# Nanobody substitutions against the ribonuclease P protein component

The nanobody covered a patch of helix, strand and loop on the ribonuclease P protein component from Eubacteriales, where aromatic rings and valines lay among lysines and arginines. All structures and binding outcomes here were predictions drawn from modeled interfaces, and none was measured.

Target sequence: MKYTVSLKLNKDFKRLYYRGKFKASPVLVTYILKCRGKQCRMGITVSKKIGKAVVRNRVRRIIKAAYREVEPQFHLAGYDVVFVARSKAVEKKSTDISREMKKQLGALLAKK

Starting nanobody: EVQLVESGGGLVQAGGSLRLSCVASGITEDPVQLAWYRQPPGNERDWVATIVEDRTFYADSVKGRFTVSRDNAKNTLYLQMNSLEPEDTATYYCWDREHNIWGQGTLVTVSS

A model of the two together, with the target as the first chain:
């Protein structure tokens, strides 16, 4: 990821889920919140219901790969971004995830 | 149409425990984000707990005493309330953030 650091603190996830905007599909949920900083911070949530560790790690990897492709196409500086994997992500490739991620980010960042 | 129905409220002495349930109907997919709120008599609704997939978040006033969980097979959200205090007296509501649907509430009264 060229322009994004990891979102790490539980309080930052909490604030994002409480105050952030989101879009959802059966594959992926995207939350965003504009914050005070200058960097984009990104996190990924993959529930234990998705599967065993091997499956969850694969899903995390394809979301990361999708984000690397998508990140340069948007102006995300100063945003906190979290992707939540949903059950249908298990059967997808990173290109499927990136297509959905572009759609969701496009909708979330659309001007007022 | 999504509907939420809370149950499990009642009268309990301080130090006691209750488990609240919120049953969802009319859903086609597992909800993304569910929450418990409470409204003390004569006051505004206050946030209690949120669950997003496997991640849970709690208001400071209930941390360590309350546990939120969900059973997707039963379409039910739970709030386990331990070590209850008189200030926990309120009507408790569940909320589906994705659809912006509230239940009608269940009253919890904690006596000294």
């Amino acid at each position: 990821m060229k322009y994004t650091v990891s979102l790490k603190l539980n309080k930052d996830f909490k604030r994002l889920y409480y105050r952030g905007k989101f879009k959802a599909s059966p594959v992926l949920v995207t939350y965003i919140l504009k914050c005070r900083g200058k960097q984009c911070r990104m996190g990924i949530t993959v529930s234990k219901k998705i599967g065993k560790a091997v499956v969850r790690n694969r899903v995390r990897r394809i979301i990361k790969a999708a984000y690397r492709e998508v990140e340069p196409q948007f102006h995300l500086a100063g945003y906190d971004v979290v992707f939540v994997a949903r059950s249908k992500a298990v059967e997808k490739k990173s290109t499927d995830i990136s297509r959905e991620m572009k759609k969701q980010l496009g909708a979330l960042l659309a001007k007022k | 149409e999504v509907q939420l129905v809370e149950s499990g409220g009642g009268l309990v002495q301080a130090g006691g425990s209750l488990r609240l349930s919120c049953v969802a109907s009319g859903i086609t997919e597992d909800p993304v984000q569910l929450a418990w709120y409470r409204q003390p008599p004569g006051n505004e609704r206050d946030w209690v707990a949120t669950i997003v997939e496997d991640r849970t978040f709690y208001a400071d006033s209930v941390k360590g005493r309350f546990t939120v969980s969900r059973d997707n097979a039963k379409n039910t959200l739970y709030l386990q309330m331990n070590s209850l205090e008189p200030e926990d007296t309120a009507t408790y509501y569940c909320w589906d953030r994705e659809h912006n649907i509230w239940g009608q509430g269940t009253l919890v009264t904690v006596s000294s």

Residues were numbered sequentially along each chain, without an antibody scheme. Each candidate was made from, and compared with, the parent sequence, meaning the best design up to that point.

## Arginine 97 to serine

Arg97, in the binder's CDR3, hydrogen-bonded to the target backbone at Tyr17 and Gly20 and rested against target Phe22. Carrying serine, the binder was predicted to bind worse, and the parent sequence stayed. No reliable pose emerged, but serine was probably too short to reach those partners.

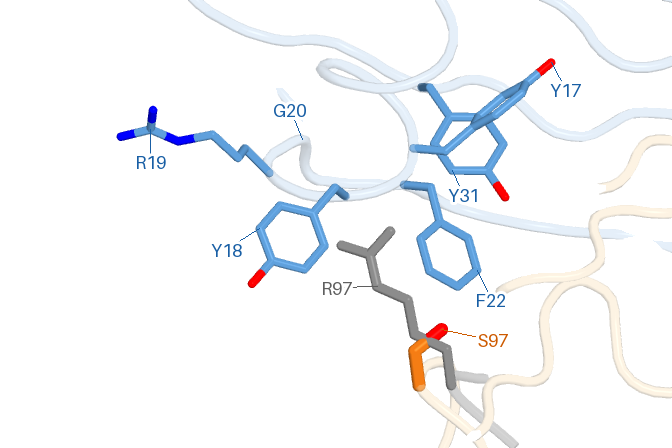
Arginine 97 (gray) to serine (orange), with target residues in blue, including Tyr17, Gly20 and Phe22. In every panel, a dashed line is a polar contact in that particular model; only those that persist from model to model count as bonds in the text.

## Aspartate 30 to proline

Asp30 in CDR1 formed a salt bridge with target Lys49 and a backbone hydrogen bond to target Arg86. Proline had essentially no effect on predicted binding and was not adopted. The backbone bond survived while the salt bridge disappeared, suggesting that the charge pair contributed little.

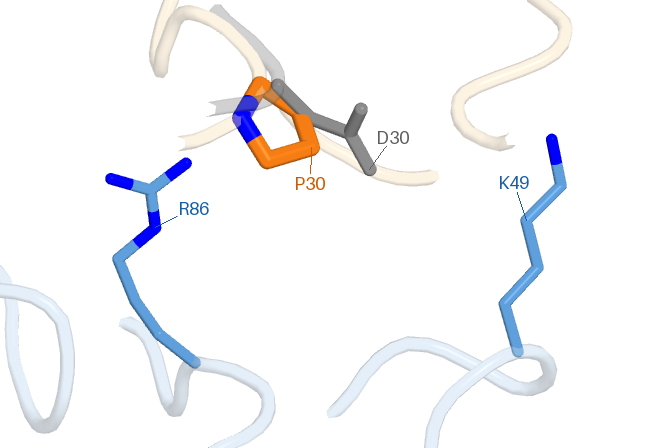
Aspartate 30 to proline, with target Lys49 and Arg86.

## Glutamine 33 to tryptophan

Gln33 in CDR1 hydrogen-bonded to target Tyr31 and the backbone of target Tyr17. If this substitution were made, binding would be expected to suffer severely, so glutamine stayed. The candidate could not be placed with confidence. A bulky ring presumably suited neither the space nor glutamine's polar partners.

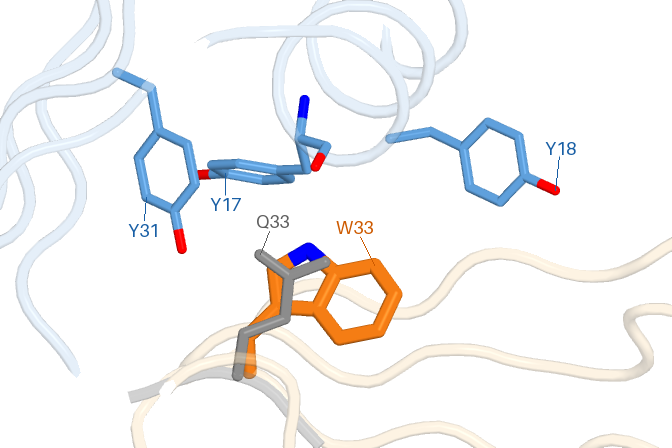
Glutamine 33 to tryptophan, with target Tyr17, Tyr18 and Tyr31.

## Arginine 97 to isoleucine

Binder Arg97 linked the target's Tyr17 and Gly20 backbone with its Phe22 ring. With isoleucine, predicted binding was worse, and the candidate was dropped. Its pose was uncertain, but a hydrocarbon side chain could not have supplied arginine's hydrogen bonds.

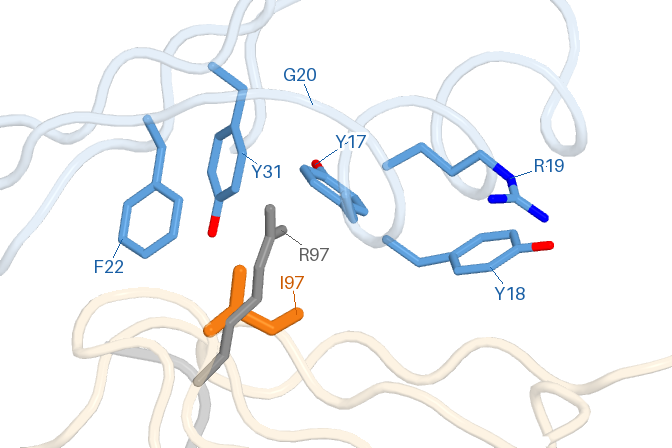
Arginine 97 to isoleucine, with target Tyr17, Gly20 and Phe22.

## Arginine 55 to isoleucine and glutamate 98 to glutamine

Arg55 in CDR2 hydrogen-bonded to target Asn10 and touched target Phe13, while Glu98 in CDR3 lay against target Phe22. The pair improved predicted binding and entered the parent sequence.

Ile55 met target Thr45 and Ser47, and Gln98 stayed on Phe22. Binder Glu53 and Asp54 gained packing against target Arg86 and Lys49, respectively, while Asp30 lost its salt bridge and Asp54 its bond to the target's Lys48 backbone. Removing an arginine facing a basic surface may have helped, but neither substitution was tested alone.

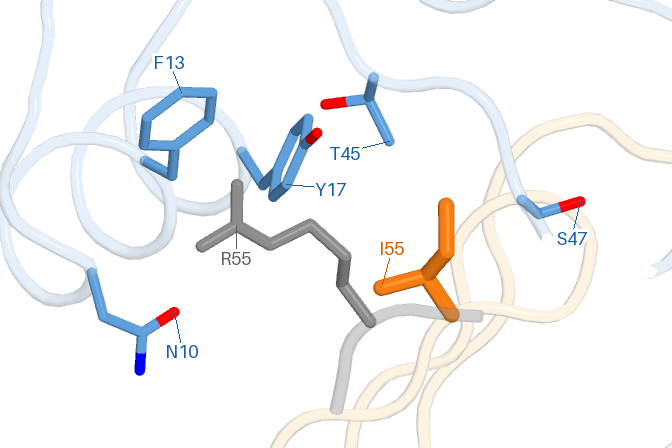
Arginine 55 to isoleucine, with target Asn10, Phe13, Thr45 and Ser47.

## Valine 52 to tryptophan

Val52 in CDR2 sat against target Tyr17, Tyr31 and Val84. Tryptophan here would be expected to compromise binding badly, and it was rejected. No trustworthy pose was found, plausibly because the space among those residues could not hold so large a ring.

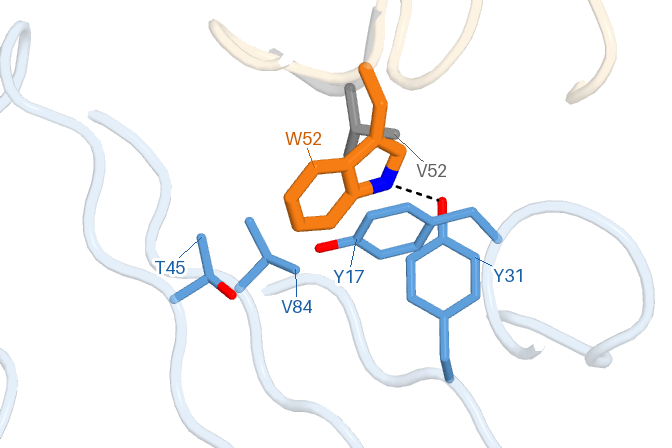
Valine 52 to tryptophan, with target Tyr17, Tyr31 and Val84.

## Valine 32 to phenylalanine

Val32 in CDR1 touched target Phe22 and Val29. Carrying phenylalanine, the binder was predicted to bind like the parent sequence, which was retained. The ring additionally reached target Ala24 and Tyr31, but binder Val52 lost Tyr31 and binder Gln98 lost Phe22, so gains and losses may have canceled.

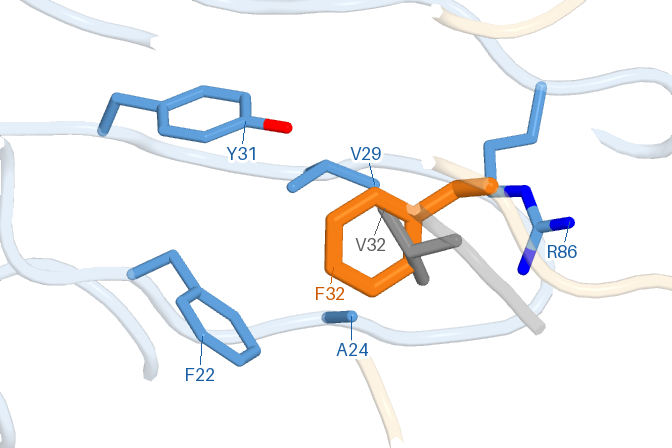
Valine 32 to phenylalanine, with target Phe22, Ala24, Val29 and Tyr31.

## Aspartate 54 to alanine

Asp54 in CDR2 hydrogen-bonded to target Ser47 and the backbone of target Lys49, and also leaned on that lysine. Alanine left modeled binding about the same and was not kept. Only the packing against Lys49 remained, suggesting that those hydrogen bonds brought little net benefit.

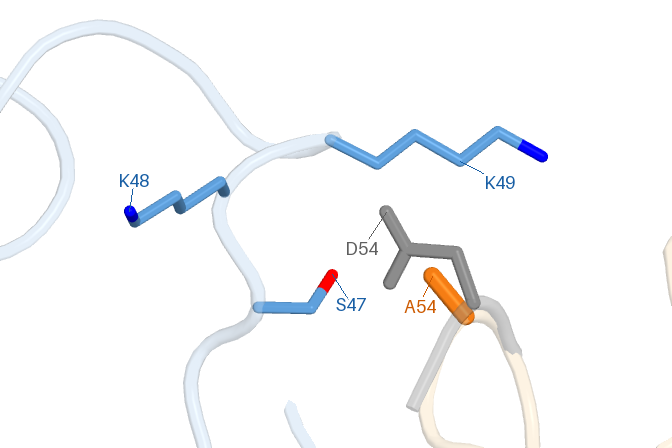
Aspartate 54 to alanine, with target Ser47, Lys48 and Lys49.

## Valine 52 to threonine

Binder Val52 contacted target Tyr17, Tyr31 and Val84. If threonine replaced it, binding would be expected to improve, and this candidate became the parent sequence.

Thr52 touched only Tyr17, but its surroundings changed. Binder Glu29 gained a salt bridge with target Arg86, framework Trp47 met target Tyr18, and binder Asp54 hydrogen-bonded to target Tyr17. Asp54 gave up its Ser47 bond and Lys49 packing, and binder Ile55 left target Thr45. A valine-sized but more polar residue may have let the loop settle better around Tyr17.

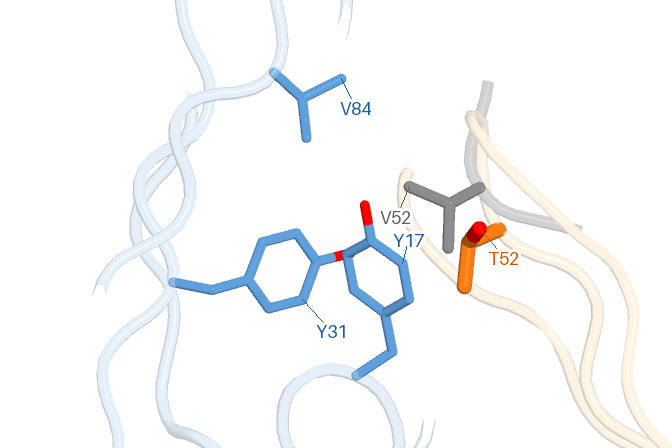
Valine 52 to threonine, with target Tyr17, Tyr31 and Val84.

## Glutamine 98 to phenylalanine

Gln98 in CDR3 rested on target Phe22. With phenylalanine, the binder was predicted to bind far worse, so glutamine stayed. The ring touched target Phe22 and Ala24, but binder Arg97 lost a hydrogen bond to the target's Tyr18 backbone. Disturbing that neighbor may have outweighed the added packing.

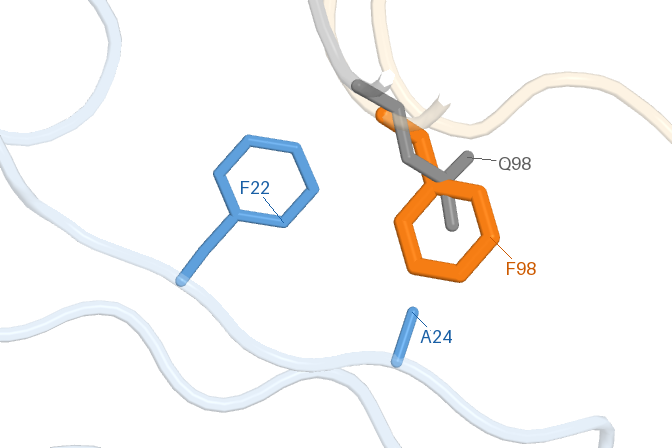
Glutamine 98 to phenylalanine, with target Phe22 and Ala24.

## Isoleucine 55 to leucine

Ile55 in CDR2 now lay against target Lys14 and Tyr17. Leucine greatly weakened predicted binding and was discarded. It kept only Tyr17, while binder Asp54 traded its contacts with target Tyr17 and its bond to target Thr45 for a bond to target Ser47. Isoleucine's branching near the backbone may have supported the loop's arrangement.

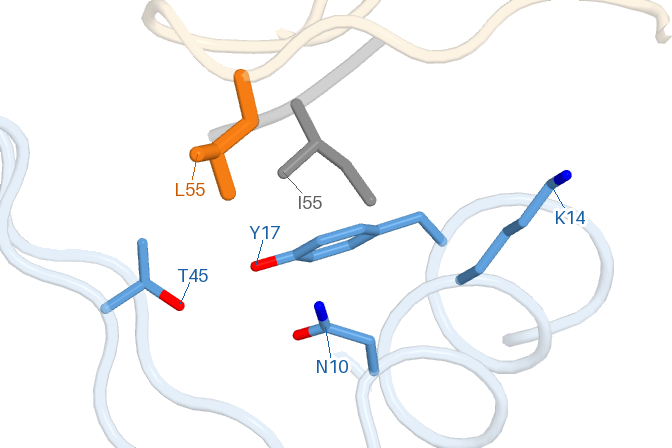
Isoleucine 55 to leucine, with target Lys14, Tyr17 and Thr45.

## Aspartate 30 to asparagine and glutamine 98 to arginine

Binder Asp30 bonded through its backbone to target Arg86, and binder Gln98 touched target Phe22. Made together, these substitutions would be expected to impair binding greatly, and neither was kept. No dependable pose emerged. Added positive charge may have suited the basic target poorly, though the two effects could not be separated.

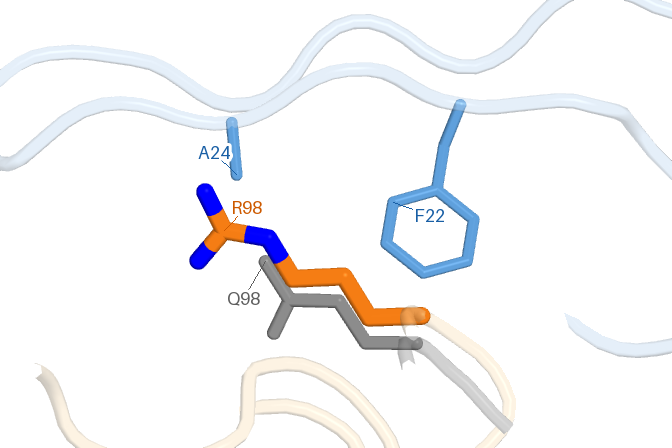
Glutamine 98 to arginine, with target Phe22 and Ala24.

## Arginine 97 to lysine

Binder Arg97 hydrogen-bonded to the target backbone at Tyr17, Tyr18 and Gly20 and lay along target Phe22. Carrying lysine, the binder was predicted to bind better and became the parent sequence. Lys97 kept all these contacts, and binder Gln33 gained packing against Phe22. Lysine preserved a long, positive hydrogen-bond donor, which serine and isoleucine had not, and its compact tip perhaps fitted the backbone carbonyls better.

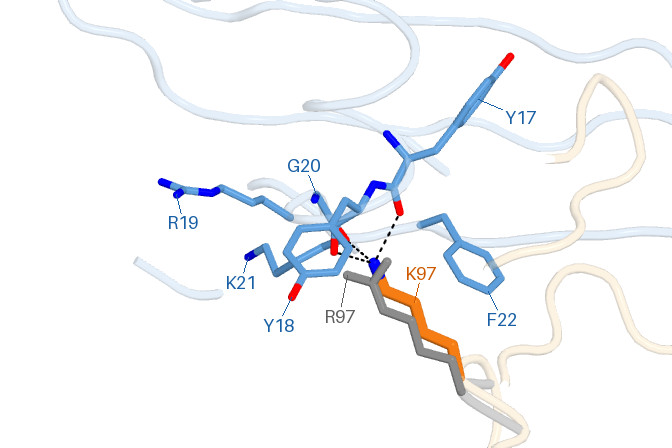
Arginine 97 to lysine, with target Tyr17, Tyr18, Gly20 and Phe22.

## Aspartate 30 to alanine and phenylalanine 57 to leucine

Binder Asp30 held its backbone bond to target Arg86, while Phe57 in CDR2 covered target Lys14, Tyr17 and Tyr18. The pair weakened predicted binding and was dropped.

Ala30 made no persistent contact, and Leu57 kept only Lys14 and Tyr18. Binder Thr52 and Asp54 also lost Tyr17, although Asp54 bonded to target Ser47 and binder Val32 reached target Ala24. Loosening around Tyr17 was a plausible cause, but neither substitution was isolated.

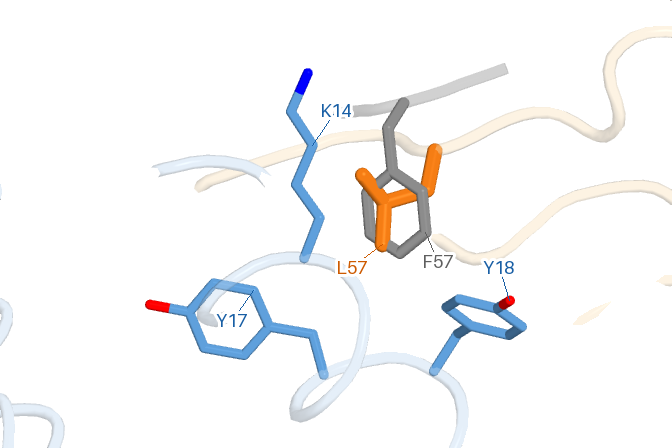
Phenylalanine 57 to leucine, with target Lys14, Tyr17 and Tyr18.

## Histidine 99 to tyrosine

His99 in CDR3 had no lasting contact with the target. If tyrosine took its place, binding would be expected to improve, and the substitution joined the parent sequence. Tyr99 made no lasting contact either, so the contacts did not explain the gain.

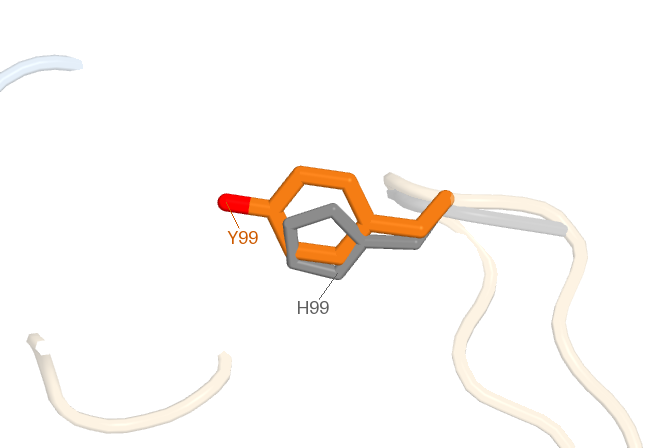
Histidine 99 to tyrosine, with no target residue close enough to be drawn.

## Valine 32 to phenylalanine and aspartate 54 to histidine

Binder Val32 touched target Phe22 and Val29, while binder Asp54 hydrogen-bonded to target Tyr17 and pressed against it and target Thr45. Carrying both substitutions, the binder was predicted to bind far worse, and the parent sequence stood.

Both positions kept their contacts and reached target Val84, with Phe32 also meeting target Tyr31. However, binder Glu29 and Asp30 lost target Arg86, and binder Thr52 lost Tyr17. Phe32 alone had been neutral in an earlier parent sequence, so histidine, the combined bulk or the changed background could have been responsible.

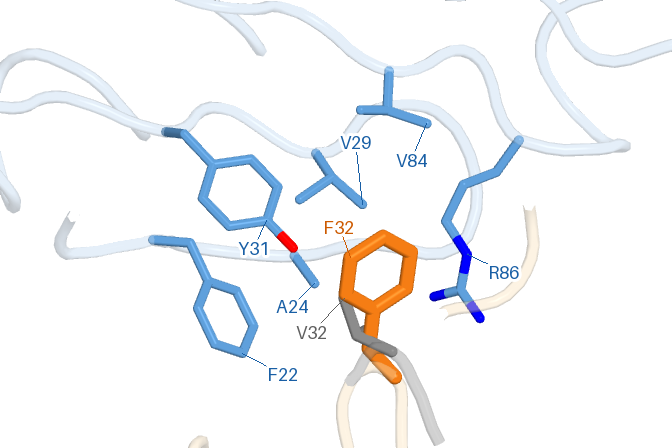
Valine 32 to phenylalanine, with target Phe22, Val29, Tyr31, Val84 and Arg86.

## The resulting design

The best design carried valine 52 to threonine, arginine 55 to isoleucine, arginine 97 to lysine, glutamate 98 to glutamine and histidine 99 to tyrosine. It was predicted to bind far better than the start, with a confidently modeled interface.

Final nanobody: EVQLVESGGGLVQAGGSLRLSCVASGITEDPVQLAWYRQPPGNERDWVATITEDITFYADSVKGRFTVSRDNAKNTLYLQMNSLEPEDTATYYCWDKQYNIWGQGTLVTVSS

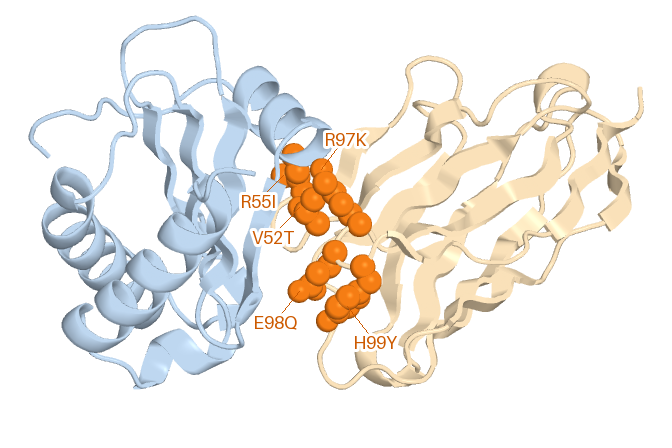
The final complex, with the target pale blue, the binder pale orange and side chains that differ from the start as orange spheres.

## What the predictions favored

The predictions favored a binder organized around target Tyr17 and Phe22. Binder position 97 called for a long, positive donor to the target backbone, preferably lysine, with Gln33 supplying further hydrogen bonds. Around Tyr17, the preferred CDR2 combined a small, polar Thr52, a hydrogen-bonding Asp54, a branched Ile55 and an aromatic Phe57. Binder Glu29, Glu53 and the Asp30 backbone held target Arg86, while binder Val32 and neutral Gln98 lay on Phe22. Tyrosine was favored at binder position 99 for reasons unknown.

The predictions argued against tryptophan at binder positions 33 and 52, phenylalanine at 98, leucine at 55, and serine or isoleucine at 97. Extra packing from larger side chains brought no predicted gain when neighboring contacts were lost, whereas substitutions of similar size often fared better.